Student: The target is a histidine kinase from Bradymonadales, possibly just one domain of it: MIEASELMTGNPERADVTDPLREVIRKLIELDVRHLPIVENNELVGMISDRDLQGLMVPDGSDLEVMRLSDPRFDQSVSSVMQGDVISVHPETNINDVIELMIDQKIGAVPVVDPITGTLVGIVSYVDVIREARDYFSGESVGAP

The starting design is a 68-residue minibinder: SQKEELEELLRYFDRESKKVENADDFFALIARMKEKMKKVNLSEDDEFEIIEAMLKLFRELYARMQSQ

Predicted structure:
Amino acid sequence: MIEASELMTGNPERADVTDPLREVIRKLIELDVRHLPIVENNELVGMISDRDLQGLMVPDGSDLEVMRLSDPRFDQSVSSVMQGDVISVHPETNINDVIELMIDQKIGAVPVVDPITGTLVGIVSYVDVIREARDYFSGESVGAP
Amino acid sequence: SQKEELEELLRYFDRESKKVENADDFFALIARMKEKMKKVNLSEDDEFEIIEAMLKLFRELYARMQSQ
């Protein structure tokens, strides 16, 4: 059975809980990702996504990209907007449980944490799930219904 | 609009998923969906509706392979 440790991106990109929101937004753009785990001393303490940022954007027709980076509201720490009660899995969590969690919680990426220390060790996205399955099931018949 | 584009993608996926007969068909469909999603600037919530459909199909197929 495939486990989260086999699916995950190890040592994932992250932000610190004290990072200003401006730097977190810059990371999301530069890395071309929709989600970024937030840590404090390597322990997972939050998650931020495009959804969390929607309330901060004001689509008024101005040059929004320049205004967002220079606007003082983006000096606040990511902790002010992040999701602090983060849904996560462990390295030994099987692929079926990861899929069910993604569906039930409506999330496309799940952090993986060490069950003893709470340390962020990976992240599993729906792309990772599908890509890994391709490696396992390429050429397999899945049957007609 | 983004809503209309989402509905077109979901209808496309629903139609094409019924044609999946093997793993190669499934992964080809997923690759096409990812390319189509890149061309449409969907919100995270709208994108997840498509992701959810793909995950549900995958879960069904994976369960069949495990039971064999």
């Amino acid at each position: 059975m495939i486990e989260a440790s086999e699916l995950m991106t190890g040592n994932p990109e992250r932000a610190d809980v004290t990072d200003p929101l401006r730097e977190v937004i810059r990371k999301l753009i530069e890395l071309d990702v929709r989600h970024l785990p937030i840590v404090e001393n390597n322990e997972l303490v939050g998650m931020i996504s495009d959804r969390d940022l929607q309330g901060l954007m004001v689509p008024d027709g101005s040059d929004l990209e320049v205004m967002r980076l220079s606007d003082p509201r983006f000096d606040q720490s990511v902790s002010s907007v992040m999701q602090g009660d983060v849904i996560s899995v462990h390295p030994e969590t099987n692929i079926n449980d990861v899929i069910e969690l993604m569906i039930d919680q409506k999330i496309g990426a799940v952090p993986v944490v060490d069950p003893i220390t709470g340390t962020l060790v990976g992240i599993v996205s729906y792309v990772d799930v599908i890509r890994e399955a391709r490696d396992y099931f390429s050429g397999e018949s899945v049957g007609a219904p | 609009s983004q809503k209309e584009e989402l509905e077109e993608l979901l209808r496309y996926f629903d139609r094409e998923s019924k044609k999946v007969e093997n793993a190669d068909d499934f992964f080809a469909l997923i690759a096409r969906m990812k390319e189509k999603m890149k061309k449409v600037n969907l919100s995270e919530d709208d994108e997840f509706e498509i992701i959810e459909a793909m995950l549900k199909l995958f879960r069904e197929l994976y369960a069949r392979m495990q039971s064999q």

Where do they meet?

Tutor: The binder's second and third helices cover a largely hydrophobic, helical patch including target I99, I103, Y126, I130, A133 and F137, with target R34, D50, R51 and K106 to one side. All structures and outcomes here are model predictions, untested by experiment.

Student: Round one swaps binder residues S43H+I51F. What happens?

Tutor: The predicted effect is strongly negative, and the binder finds no reliable placement. Loop residue S43 only grazes target R34, while I51 rests against target Y126. Phenylalanine may crowd that spot, though either swap could be responsible.

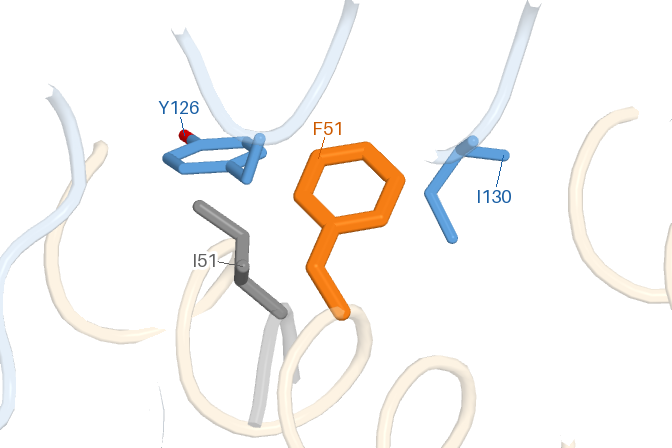
I51F beside target Y126 and I130, with the old side chain gray, the new orange and target residues blue. The close-ups each come from a single predicted structure, whose polar contacts are dashed; the text counts only contacts that most of the models share.

Student: And F48N+K56M?

Tutor: The calculation disfavors it. F48, in the third helix, covers target K106, I107 and G108; asparagine keeps only K106, probably being too small and polar. Position 56 touches target I103 either way.

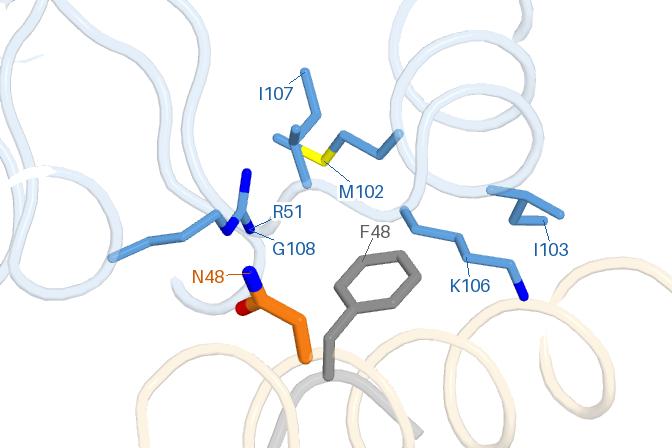
F48N near target K106, I107 and G108.

Student: What about D45S+F58Y?

Tutor: Its predicted effect is negative. Serine gives up the salt bridge to target R51. F58 sits among target I95, I99, V129, A133 and F137, and tyrosine loses V129, perhaps because its hydroxyl suits those oily surroundings poorly.

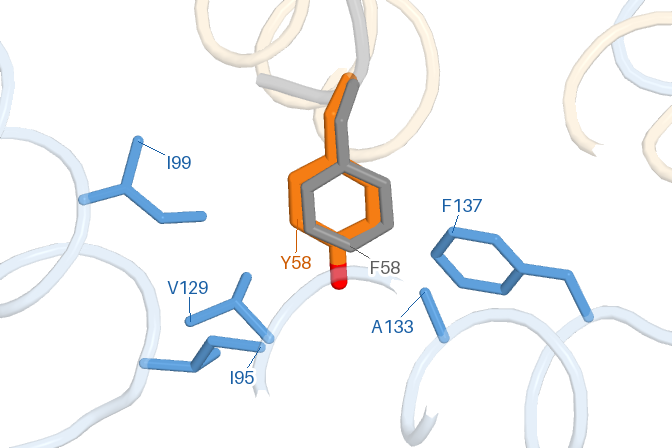
F58Y among target I95, I99, V129, A133 and F137.

Student: E47L+F58V?

Tutor: This is disfavored. Leucine cannot keep E47's salt bridge to target R34. Valine at 58 retains only target A133, suggesting it is too short to fill the ring's space.

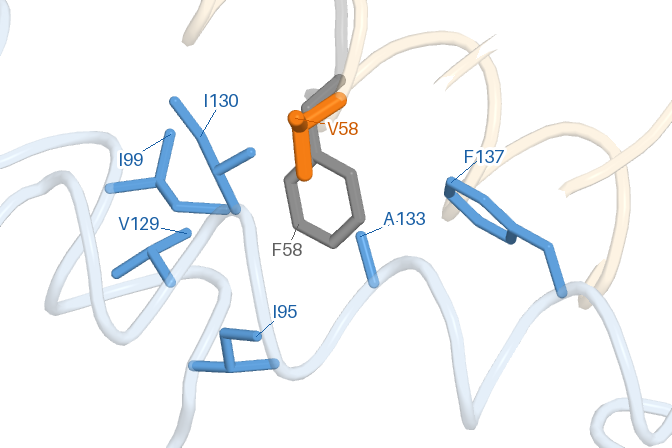
F58V with target I99, V129, A133 and F137.

Student: How does E47S+L55E fare?

Tutor: The calculation strongly disfavors it, leaving the binding mode uncertain. Serine cannot form a salt bridge with target R34, and L55 normally nestles against target M102, I103 and Y126, where burying a charge is probably costly.

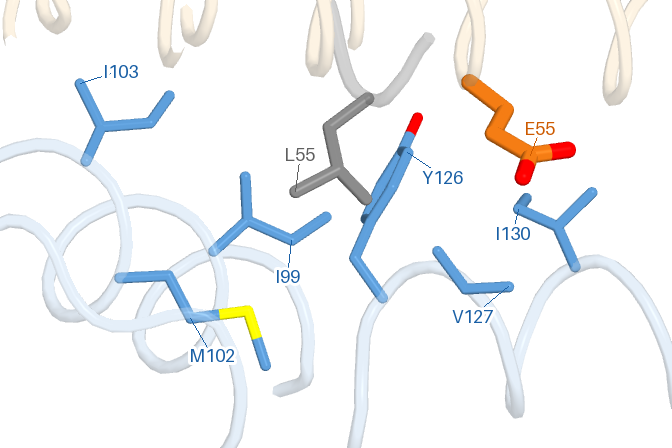
L55E near target M102, I103 and Y126.

Student: A23V+K56W?

Tutor: The predicted effect is negative, with no dependable pose. A23, in the second helix, touches target F137 and shares a backbone hydrogen bond with target E140; K56 lies against target I103. Extra bulk at either could interfere.

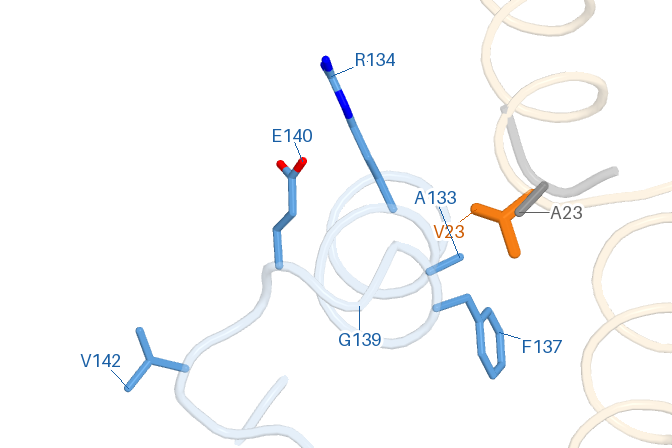
A23V near target F137 and E140.

Student: And A23L+D24S?

Tutor: It is disfavored. Leucine still touches target F137, but the backbone bond to target E140 disappears, as does binder F27's contact with F137. Neither residue at 24 engages the target steadily, so I suspect leucine's size.

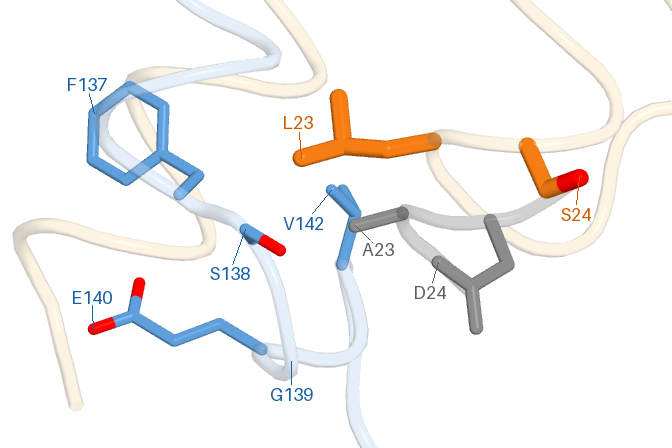
A23L+D24S beside target F137 and E140.

Student: What does A23R+R59N do?

Tutor: It has a large negative predicted effect, and no trustworthy complex emerges. Arginine puts length and charge beside target F137, while asparagine shortens a side chain that reaches target I99. Either might be the problem.

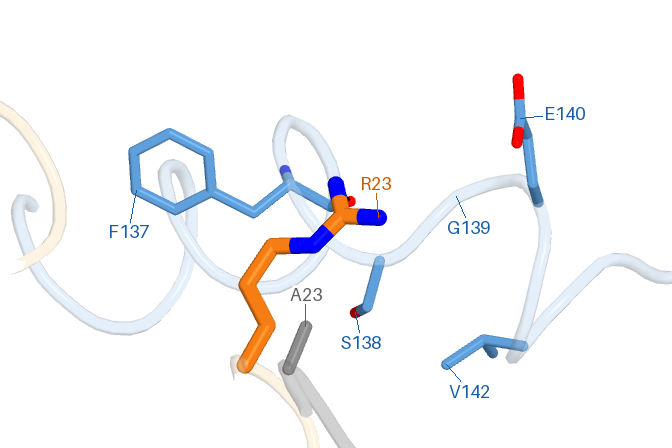
A23R beside target F137 and E140.

Student: E21V+A23D?

Tutor: Strongly disfavored, with the placement unresolved. Loop residue E21 only brushes the target's tail. Aspartate at 23 would bring negative charge near target F137 and E140, plausibly a poor match for both.

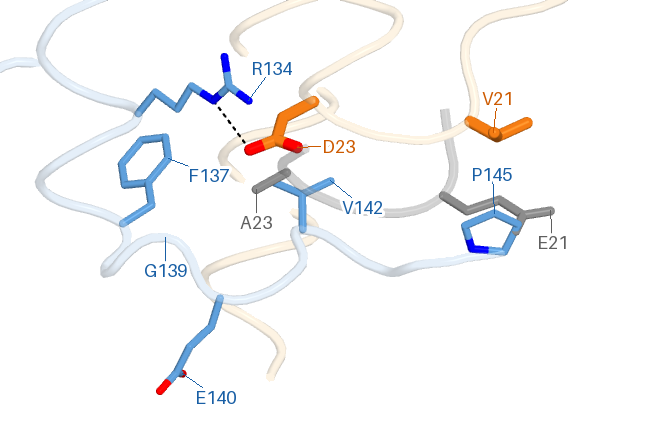
E21V+A23D near target F137, E140 and V142.

Student: What about F27L+E47R?

Tutor: The calculation favors it, and it replaces the starting design as the incumbent. Leucine keeps target I130, A133 and R134 but releases F137, while binder F26 gains target A133, suggesting repacking. Arginine trades the salt bridge with target R34 for a like-charge encounter, so the contacts don't readily explain the gain.

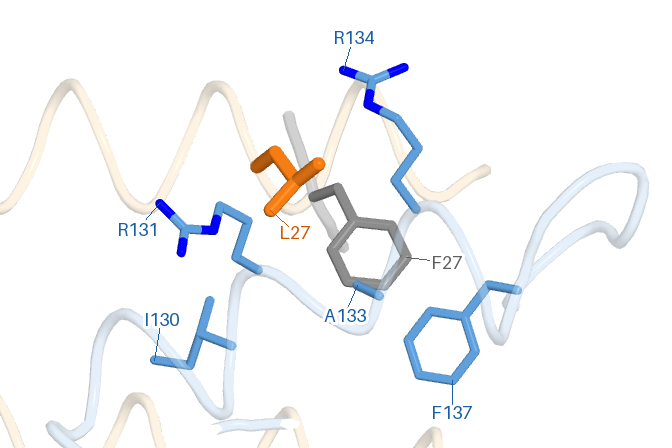
F27L against target I130, A133 and R134.

Student: E44Q+Y62F, on that incumbent?

Tutor: The predicted effect is negative. Glutamine replaces a like-charge approach to target D50 with a hydrogen bond, which looks helpful. But phenylalanine loses target I95 and N96, keeping Y136 and adding F137, and binder R64 loses its hydrogen bond to target V142's backbone. Those losses may outweigh it.

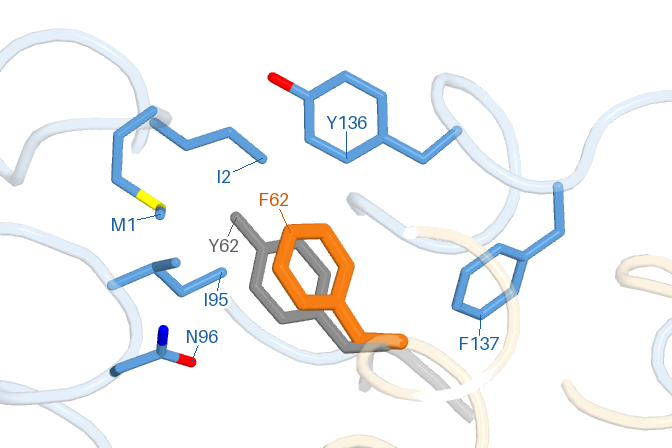
Y62F near target I95, N96, Y136 and F137.

Student: And F26Y+E44P?

Tutor: Here the predicted effect is positive, and both swaps carry forward. Tyrosine keeps target I130 and A133. Proline removes the negative charge near target D50 and fits against target D50, R51 and Q54. Proline often suits the start of a helix, as here, though its contribution isn't isolated.

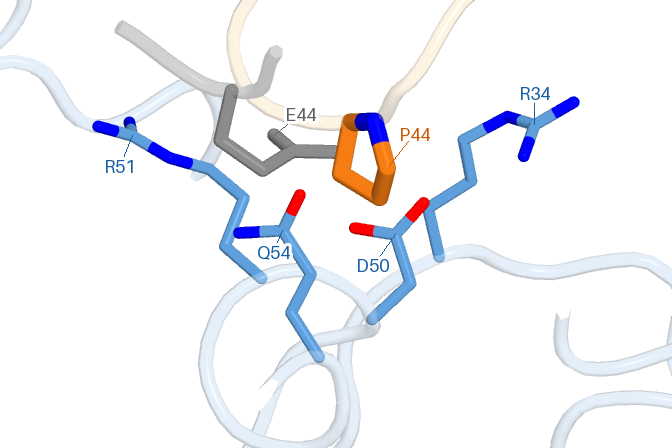
E44P against target D50, R51 and Q54.

Student: N22F+L61M?

Tutor: The calculation is essentially indifferent, so the incumbent stays. Phenylalanine turns a glancing loop contact into packing against target E140 and S141, while methionine keeps leucine's partners, target F137 and V142. Extra contact with that tail apparently adds little.

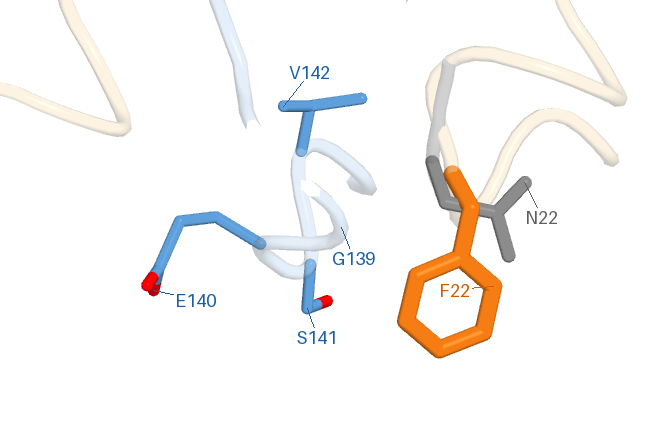
N22F beside target E140 and S141.

Student: How about D45Q+Y62I?

Tutor: The predicted effect is neutral, and neither is kept. Glutamine loses the salt bridge to target R51 but still hydrogen-bonds to target Q54. Isoleucine keeps target Y136 and trades N96 for F137. Neither that bridge nor a ring at 62 seems indispensable.

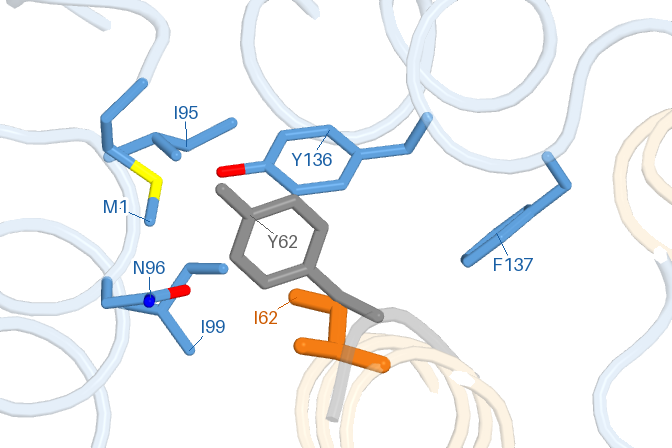
Y62I near target N96, Y136 and F137.

Student: L27F+Y62H?

Tutor: It is heavily disfavored. Histidine hydrogen-bonds to target N96 and touches F137, but leaves Y136. The restored phenylalanine has leucine's partners, yet binder A23 loses target A133 and R134, and binder D24 loses its salt bridge to R134. The larger ring may prop the second helix away.

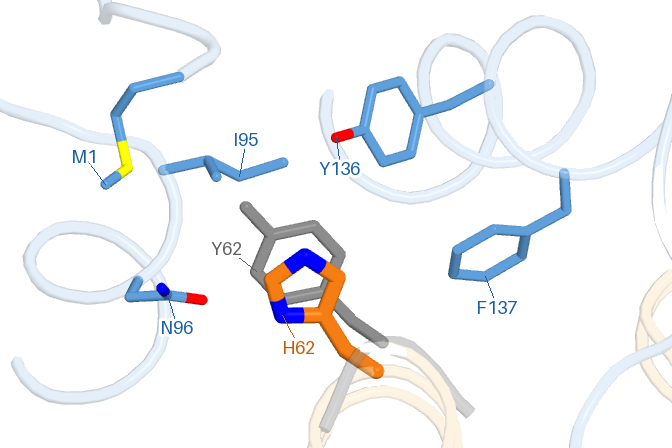
Y62H near target N96, Y136 and F137.

Student: What about E21R+F48I?

Tutor: The calculation favors this pair, making it the incumbent. Arginine abandons E21's backbone-mediated hydrogen bonds with target S141 and V142. Isoleucine keeps target K106 and I107 while releasing R51. Fewer contacts don't explain a gain, though isoleucine, unlike asparagine, preserves a hydrophobic surface there.

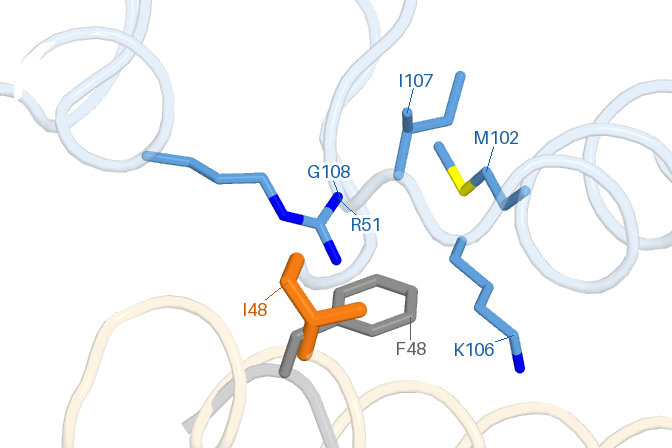
F48I near target R51, K106 and I107.

Student: Y12D+M65A?

Tutor: The prediction hardly moves, and the incumbent stands. Position 12, in the first helix, has no lasting target contact either way. Alanine at 65 still touches target F137, so methionine's length seems unnecessary.

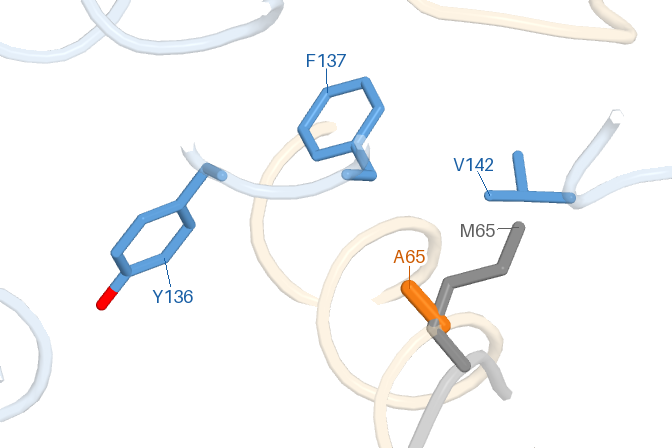
M65A beside target F137.

Student: R47Q+E52K?

Tutor: The predicted effect is sharply negative. In the incumbent, R47 forms a salt bridge with target D50, and E52 with target K106. Glutamine loses the first and only skims target R34; lysine turns the second into a like-charge pairing. Both changes plausibly hurt.

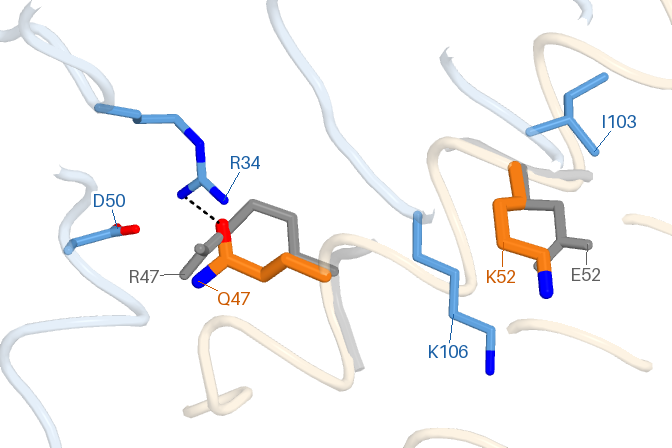
R47Q+E52K near target R34, D50 and K106.

Student: And D45E+L55F?

Tutor: Strongly disfavored, without a credible pose. Glutamate keeps the charge that pairs with target R51, so I suspect the ring overfills leucine's place among target M102, I103 and Y126, though that is unproven.

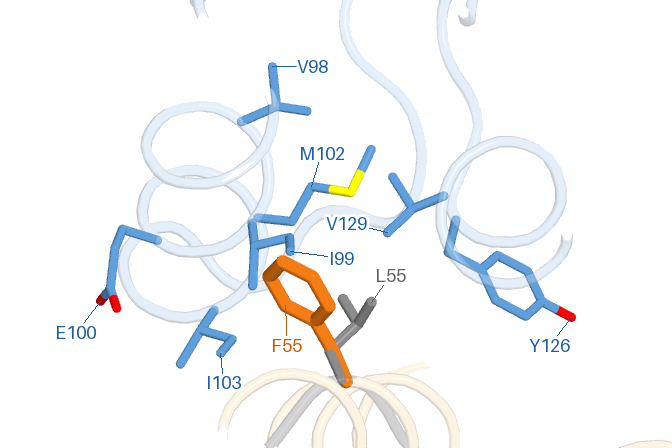
L55F, laid onto the earlier design's pose, near target M102, I103 and Y126.

Student: Which design is best overall?

Tutor: The one carrying E21R+F26Y+F27L+E44P+E47R+F48I, which is strongly favored over the start and has a confidently predicted interface: SQKEELEELLRYFDRESKKVRNADDYLALIARMKEKMKKVNLSPDDRIEIIEAMLKLFRELYARMQSQ

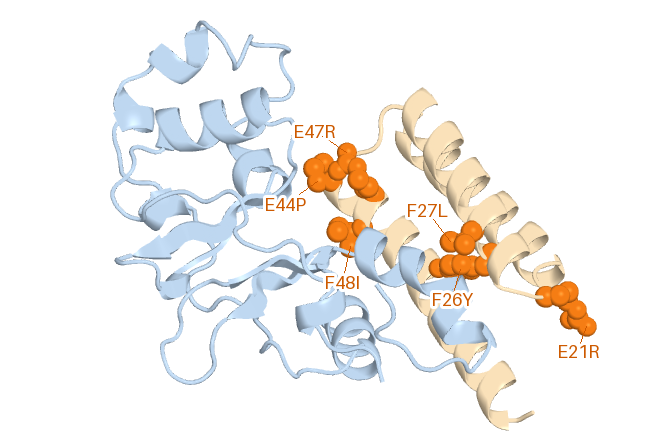
The final complex, target pale blue and binder pale orange, with side chains changed from the start as orange spheres.

Student: So what does this target want from a binder?

Tutor: The predictions favor a closely fitted hydrophobic center: phenylalanine at 58 reaching target I99, V129 and F137, leucine at 55 against target M102 and I103, and isoleucines at 48 and 51 against target I107 and Y126 respectively. On the second helix, they favor a small alanine at 23, with Y26 and L27 over target I130 and A133.

Around the edge, they favor proline at 44 and complementary charges: binder R47 with target D50, E52 with target K106, D24 with target R134, and R59 with target E100. Positions 12, 22, 61 and 65 look more tolerant.

Since swaps come in pairs, individual blame stays tentative. Still, the predictions argue against enlarging 23, putting rings at 51 or 55, shrinking or hydroxylating 58, placing polar side chains at 48 or 55, using histidine at 62, and reversing the charge at 52.